Student: A glutamate on one of the target's strands sits against the nanobody's CDR2 loop, so I start my reading of the site there. The target is a TusA-related sulfurtransferase from Ferrimonas: MGPAIQTVDLRQERCPLAFVKAKLAIRDRDPGQALAILISDPGTRRDVPRWLQKVGIEYELTQQDDKHWVVILYAQ

The starting nanobody is: EVQLVESGGGVVQPGGSLRLSCVASRITYPLLLMAWYRQTPGNQRDWLATITRLGRTSYADSVKGRFTVSRDNAKNTVYLQMNSLRPEDTALYYCRDAVEDYWGQGTLVTVSS

Backbone model:
Amino acid sequence: MGPAIQTVDLRQERCPLAFVKAKLAIRDRDPGQALAILISDPGTRRDVPRWLQKVGIEYELTQQDDKHWVVILYAQ
Amino acid sequence: EVQLVESGGGVVQPGGSLRLSCVASRITYPLLLMAWYRQTPGNQRDWLATITRLGRTSYADSVKGRFTVSRDNAKNTVYLQMNSLRPEDTALYYCRDAVEDYWGQGTLVTVSS
């Protein structure tokens, strides 16, 4: 079995593409694996959690450093 | 760059327990998503357990109920408590930082009569 964790690095992406890529990664994820999305875009950092709350997907948002954040979705 | 060092491996009888530690050094950011894997010769590394910074955990079916992952953020350390060990748990055990994809060198666990 492959790794139980997927990592998608969007730290080099900017709005609006960063947000689109984050939503696609969430839509296309393997539900048996945790997903980590790395984000630098301030708009995406704000909008991905808002969207996840609206659609009822559990997540964890943590700041990696001054300019980077990680959104974690749990394995189902 | 982050350095992960596992310890606590050794030889134990079936039914025994071991506690593995993974200490992270050279950290420039907090440990956000940490995991344990194990590997037997000739096979791929098998995922065992995951822990997030907020303490949410998940486990592979093969170890659920027997292994517990935990963390001490003040010490930059992740633990794997292994109970009810079986000969099939004999393997090299690895700690992984899944966000940046760093791996430790592994610690050997041998379960034998």

Tutor: That glutamate is target E60, numbering each chain sequentially rather than by an antibody scheme. The site is mostly the face of a sheet, with hydrophobic I5, L38, V70 and I72 alongside polar and charged residues. All structures and outcomes here are computed, with binding judged from scores of predicted interfaces rather than measured. Each variant is built on the incumbent, the best design so far, and compared with it.

Student: Binder S58, in CDR2, only grazes target A75. What does S58L do?

Tutor: It is strongly disfavored by the calculation, and the binder no longer settles into a reliable pose. Leucine may be too bulky here, or the hydroxyl may support the loop, but so faint a contact explains little.

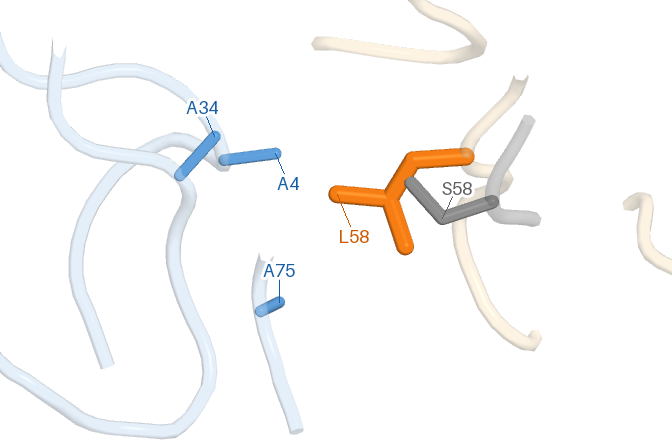
Binder S58L near target A4, A34 and A75, with the old side chain gray, the new one orange and target residues blue. In every panel, a dashed line is a polar contact in that particular model; a bond that most other predictions lack is treated as absent in the text.

Student: What about A35I with T52S? Binder A35 brushes target I5, while T52 hydrogen-bonds to target E60 and rests against it and Y74.

Tutor: The pair is far inferior by the score, with no dependable placement. Serine keeps the hydroxyl but gives up a methyl that may help packing, and isoleucine could crowd position 35. Either could be responsible.

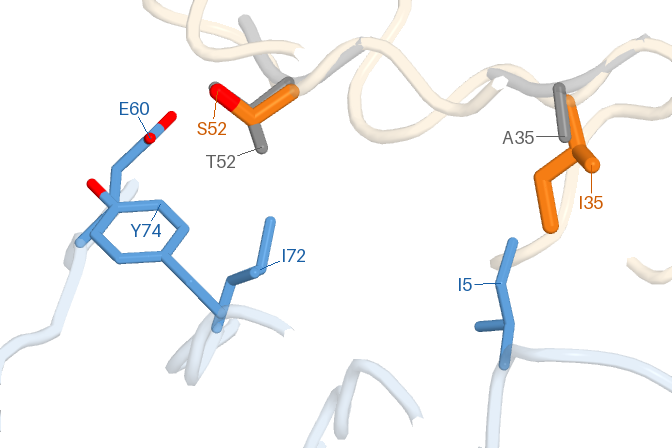
A35I and T52S, laid onto the earlier pose, with target I5, E60, I72 and Y74.

Student: Binder Y29, in CDR1, lies against target Q64. How does Y29L fare alongside S58T, at the serine near target A75?

Tutor: The calculation disfavors this variant. L29 reaches both Q64 and D65, and T58 still only skims A75. Nothing obvious is lost, so the contacts don't account for the decline.

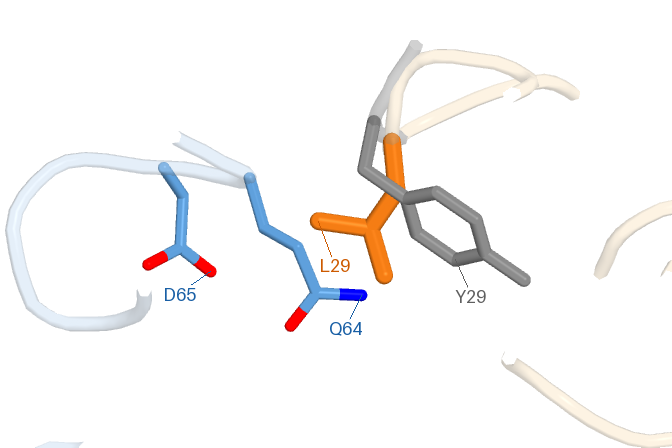
Y29L beside target Q64 and D65.

Student: Binder L54 leans on target E60 and shares a backbone hydrogen bond with it. What happens with L54F?

Tutor: It is inferior by the score. F54 still touches E60, but the hydrogen bond is gone. The larger ring probably shifts the main chain, which shows how a side-chain substitution can cost a backbone interaction.

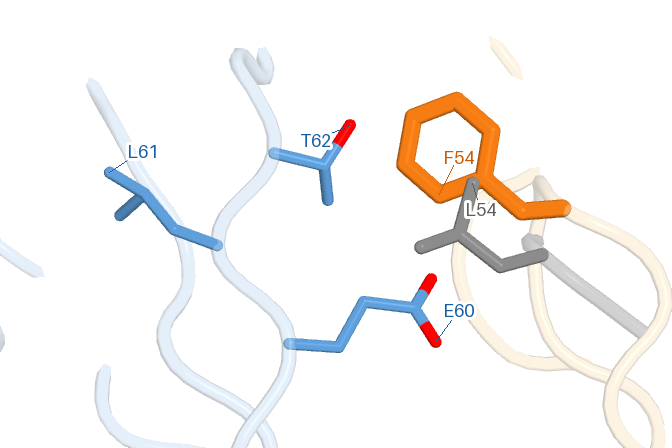
L54F with target E60, L61 and T62.

Student: Suppose we combine L32K and R56M. Binder L32 sits against target T62, Q64 and V70, and R56 forms a salt bridge with target E58 while lying on Y74.

Tutor: That is heavily disfavored by the calculation, and the modelled complex becomes uncertain. Lysine brings a charge to a partly hydrophobic patch, and methionine cannot form the salt bridge. Both are plausible costs, but this variant cannot separate them.

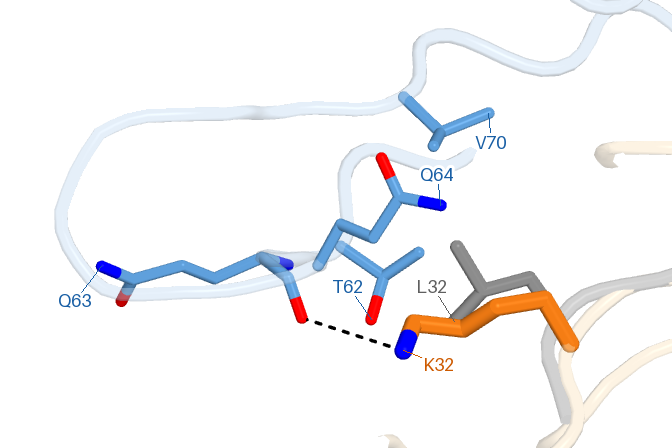
L32K among target T62, Q63, Q64 and V70.

Student: And R56G alone, at that same arginine on target E58 and Y74?

Tutor: By the score it is far inferior, with no trustworthy pose. This does isolate R56. Glycine removes both the charge that pairs with E58 and the long side chain covering Y74, and it may loosen the loop too.

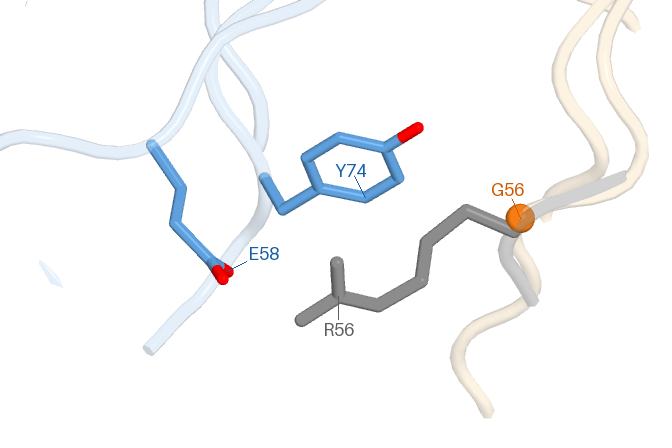
R56G with target E58 and Y74.

Student: What if Y29L comes with L32Y? The old binder residues both touch target Q64, and L32 also meets T62 and V70.

Tutor: The calculation disfavors it by a wide margin and cannot place the binder with confidence. Y29L kept a pose in its earlier pairing, so I suspect the tyrosine is too large for position 32, though it is not tested alone.

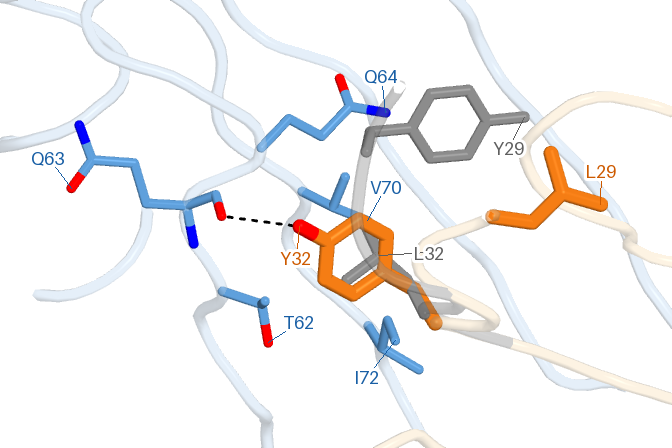
Y29L and L32Y near target T62, Q63, Q64, V70 and I72.

Student: How about Y29F with R53W? Binder Y29 rests on target Q64, and R53 makes only glancing contact with target E60 and T62.

Tutor: This variant is favored by the calculation and becomes the incumbent, carrying both substitutions forward. F29 touches Q64 and D65, while W53 lies on T62 and gains a backbone hydrogen bond with E60. The broad indole may seat CDR2 more firmly on the strand, although the credit belongs to the pair.

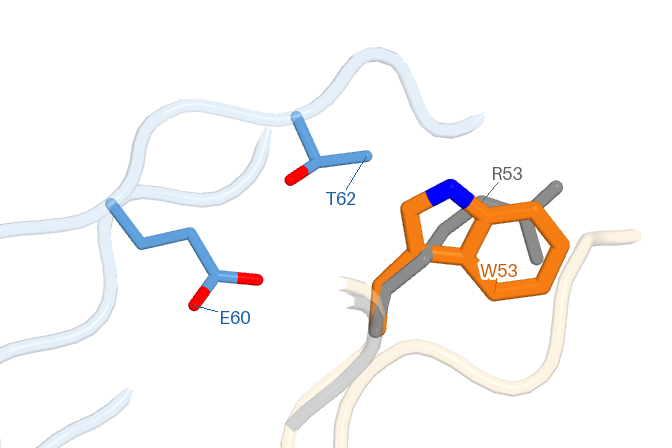
R53W beside target E60 and T62.

Student: Binder D101, in CDR3, has no lasting contact with the target. What comes of D101N?

Tutor: It is superior by the score, so N101 joins the incumbent. The asparagine makes no steady contact either, leaving the gain unexplained by the interface. Removing a negative charge might help near a site containing E58, E60 and D65, or it might alter the shape of CDR3.

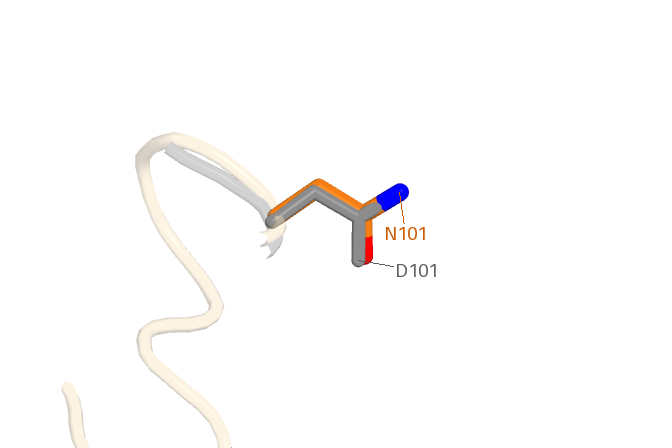
D101N, with no target residue close enough to be drawn.

Student: Binder P30 sits against target Q64. Where does P30F leave us?

Tutor: With a variant the calculation disfavors. F30 merely brushes Q63 and Q64, and neighboring F29 loses its own contact with Q64. Proline restricts the backbone, so it probably holds this stretch of CDR1 in position.

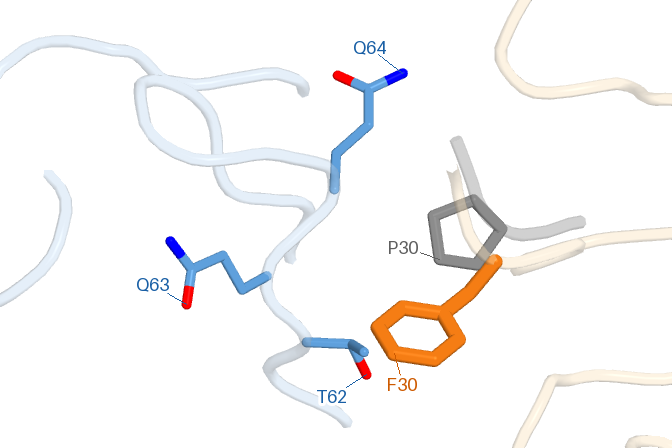
P30F near target T62, Q63 and Q64.

Student: Take F29M with L32I. In the incumbent, F29 lies on target Q64, and L32 on target T62, Q64 and V70.

Tutor: The score rates it superior, and both substitutions pass into the incumbent. M29 stays on Q64. I32 keeps the leucine's partners and adds target I72, which binder T52 now touches as well. Isoleucine branches closer to the backbone and may fit this patch more snugly, but methionine's share is unknown.

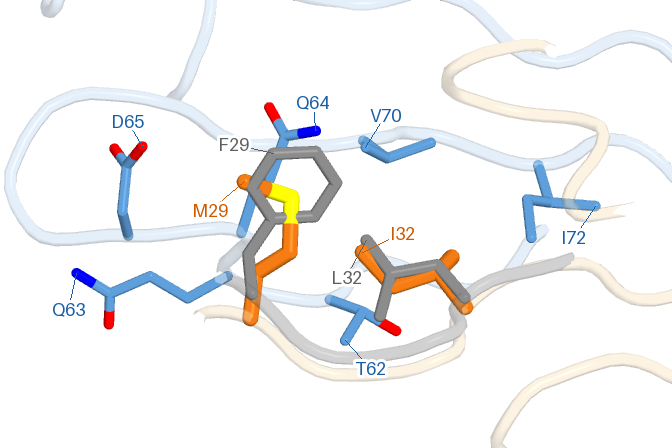
F29M and L32I with target T62, Q63, Q64, D65, V70 and I72.

Student: Then what of M29E and R56K? Binder M29 contacts target Q64, and R56 still pairs with target E58 and covers Y74.

Tutor: Together they are strongly disfavored by the calculation, and no convincing pose emerges. Lysine keeps the charge but lacks arginine's reach and flat guanidinium group, while glutamate could be repelled by target D65. We cannot tell whether lysine alone would serve.

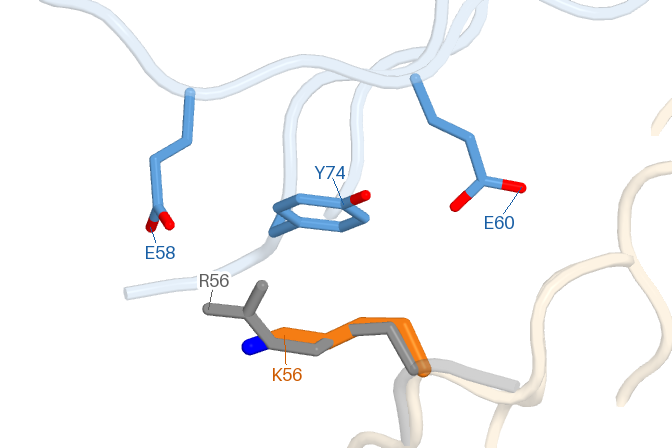
R56K, laid onto the earlier pose, with target E58, E60 and Y74.

Student: Binder W53 and L54 each share a backbone hydrogen bond with target E60, with W53 resting on T62 and L54 on E60 itself. What do W53Y and L54R do?

Tutor: The score is about level, and the incumbent stays. Y53 and R54 preserve those same contacts, and the arginine forms no salt bridge with E60. This suggests some freedom in the side chains, provided the backbone keeps its place.

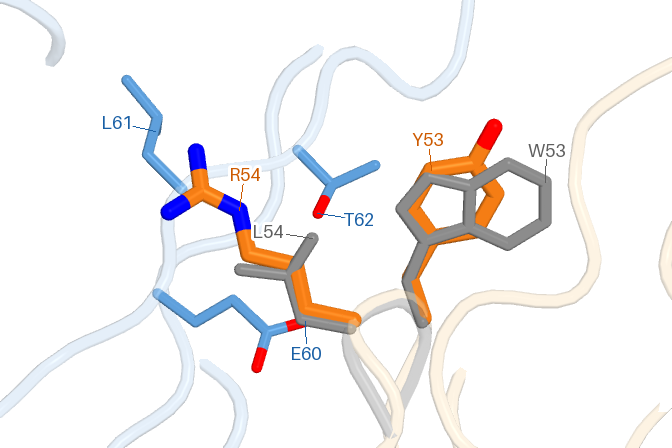
W53Y and L54R along target E60, L61 and T62.

Student: What about L54P, at that same leucine on target E60, together with S58R, at the serine close to target A75?

Tutor: This one is far inferior by the score. R58 reaches Y74 and hydrogen-bonds to the backbone of A75, but P54 touches E60 without the backbone hydrogen bond. Binder I32 and T52 also come off target I72, and binder T50 off target I5. Proline has no amide hydrogen and may distort the loop, or arginine may tilt the binder. The new peripheral contacts apparently cannot make up for those central losses.

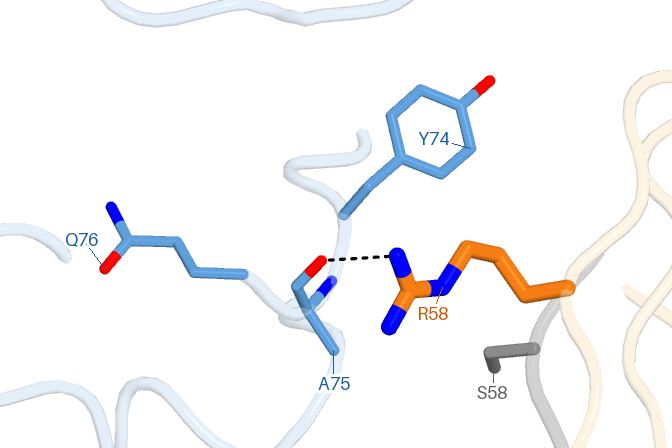
S58R beside target Y74, A75 and Q76.

Student: Binder I32 covers target T62, Q64, V70 and I72, and L33 also lies on I72. How do I32N and L33I fare?

Tutor: The calculation disfavors them sharply, leaving the binder's position unresolved. Asparagine sets a polar amide against hydrophobic side chains, which is a likely cost. Isoleucine's different branching could also fit poorly at 33.

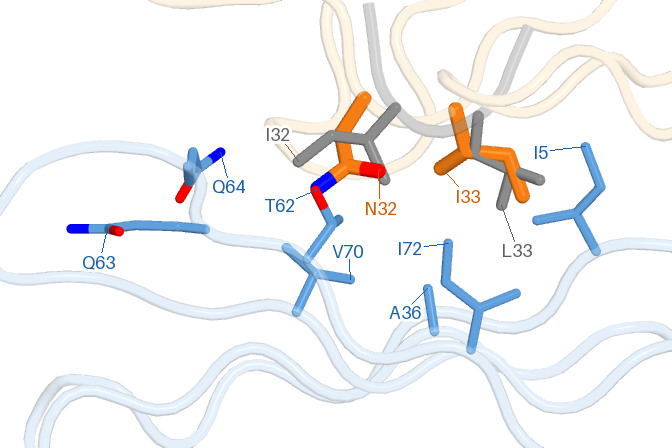
I32N and L33I with target I5, A36, T62, Q64, V70 and I72.

Student: And L33N with V99I? Binder L33 rests on target I72, and V99, in CDR3, on target L38 and V70.

Tutor: They are inferior by the score, and by a lot, with no reliable pose. Asparagine probably covers I72 poorly, and an extra carbon at 99 may crowd L38 and V70. Neither effect is isolated.

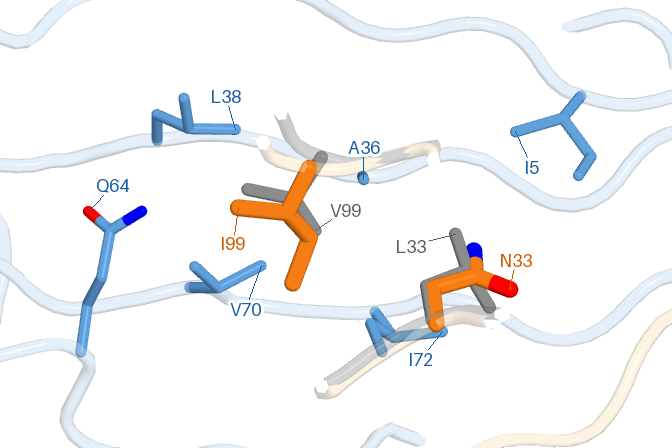
L33N and V99I, laid onto the earlier pose, with target I5, L38, V70 and I72.

Student: Which design comes out best overall?

Tutor: The incumbent carrying Y29M, L32I, R53W and D101N relative to the start. It is far superior to the starting design by the score, and its predicted interface is confident. Its sequence is: EVQLVESGGGVVQPGGSLRLSCVASRITMPLILMAWYRQTPGNQRDWLATITWLGRTSYADSVKGRFTVSRDNAKNTVYLQMNSLRPEDTALYYCRDAVENYWGQGTLVTVSS

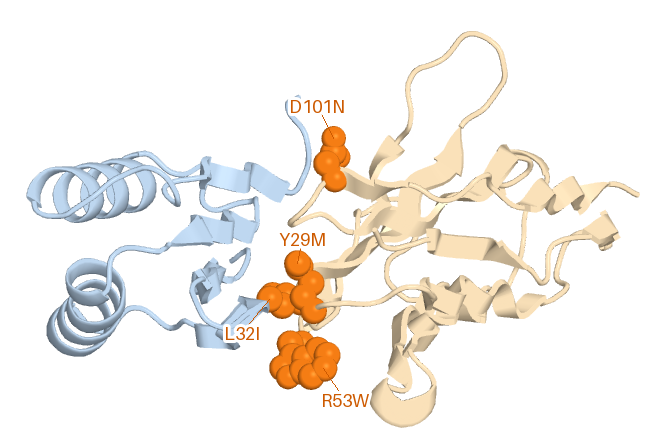
The whole final complex, with the target pale blue, the binder pale orange and side chains that differ from the start as orange spheres.

Student: So what does this target want from a binder?

Tutor: The predictions favor compact hydrophobic side chains over target L38, V70 and I72, supplied by binder I32, L33 and V99. Along the strand bearing target E60, they favor backbone hydrogen bonds from binder 53 and 54, an aromatic at 53 over target T62, and T52's hydrogen bond. Arginine at 56 suits target E58 and Y74. Proline at 30 and an uncharged residue such as methionine at 29 suit target Q64, and asparagine is preferred to aspartate at 101.

Binder W47, T50, A98 and E100 also contribute, with W47 on target A4, T50 and A98 on I5, A98 bonding to T7, and E100 pairing with R11 and Q64. None of these is varied, so their importance is untested.

The predictions argue against replacing R56 or P30, putting leucine at 58, or using residues at 54 that cost the backbone bond, such as phenylalanine or proline. More tentatively, since the evidence comes from paired substitutions, they argue against polar, charged or bulky side chains where binder 32 and 33 meet the hydrophobic patch.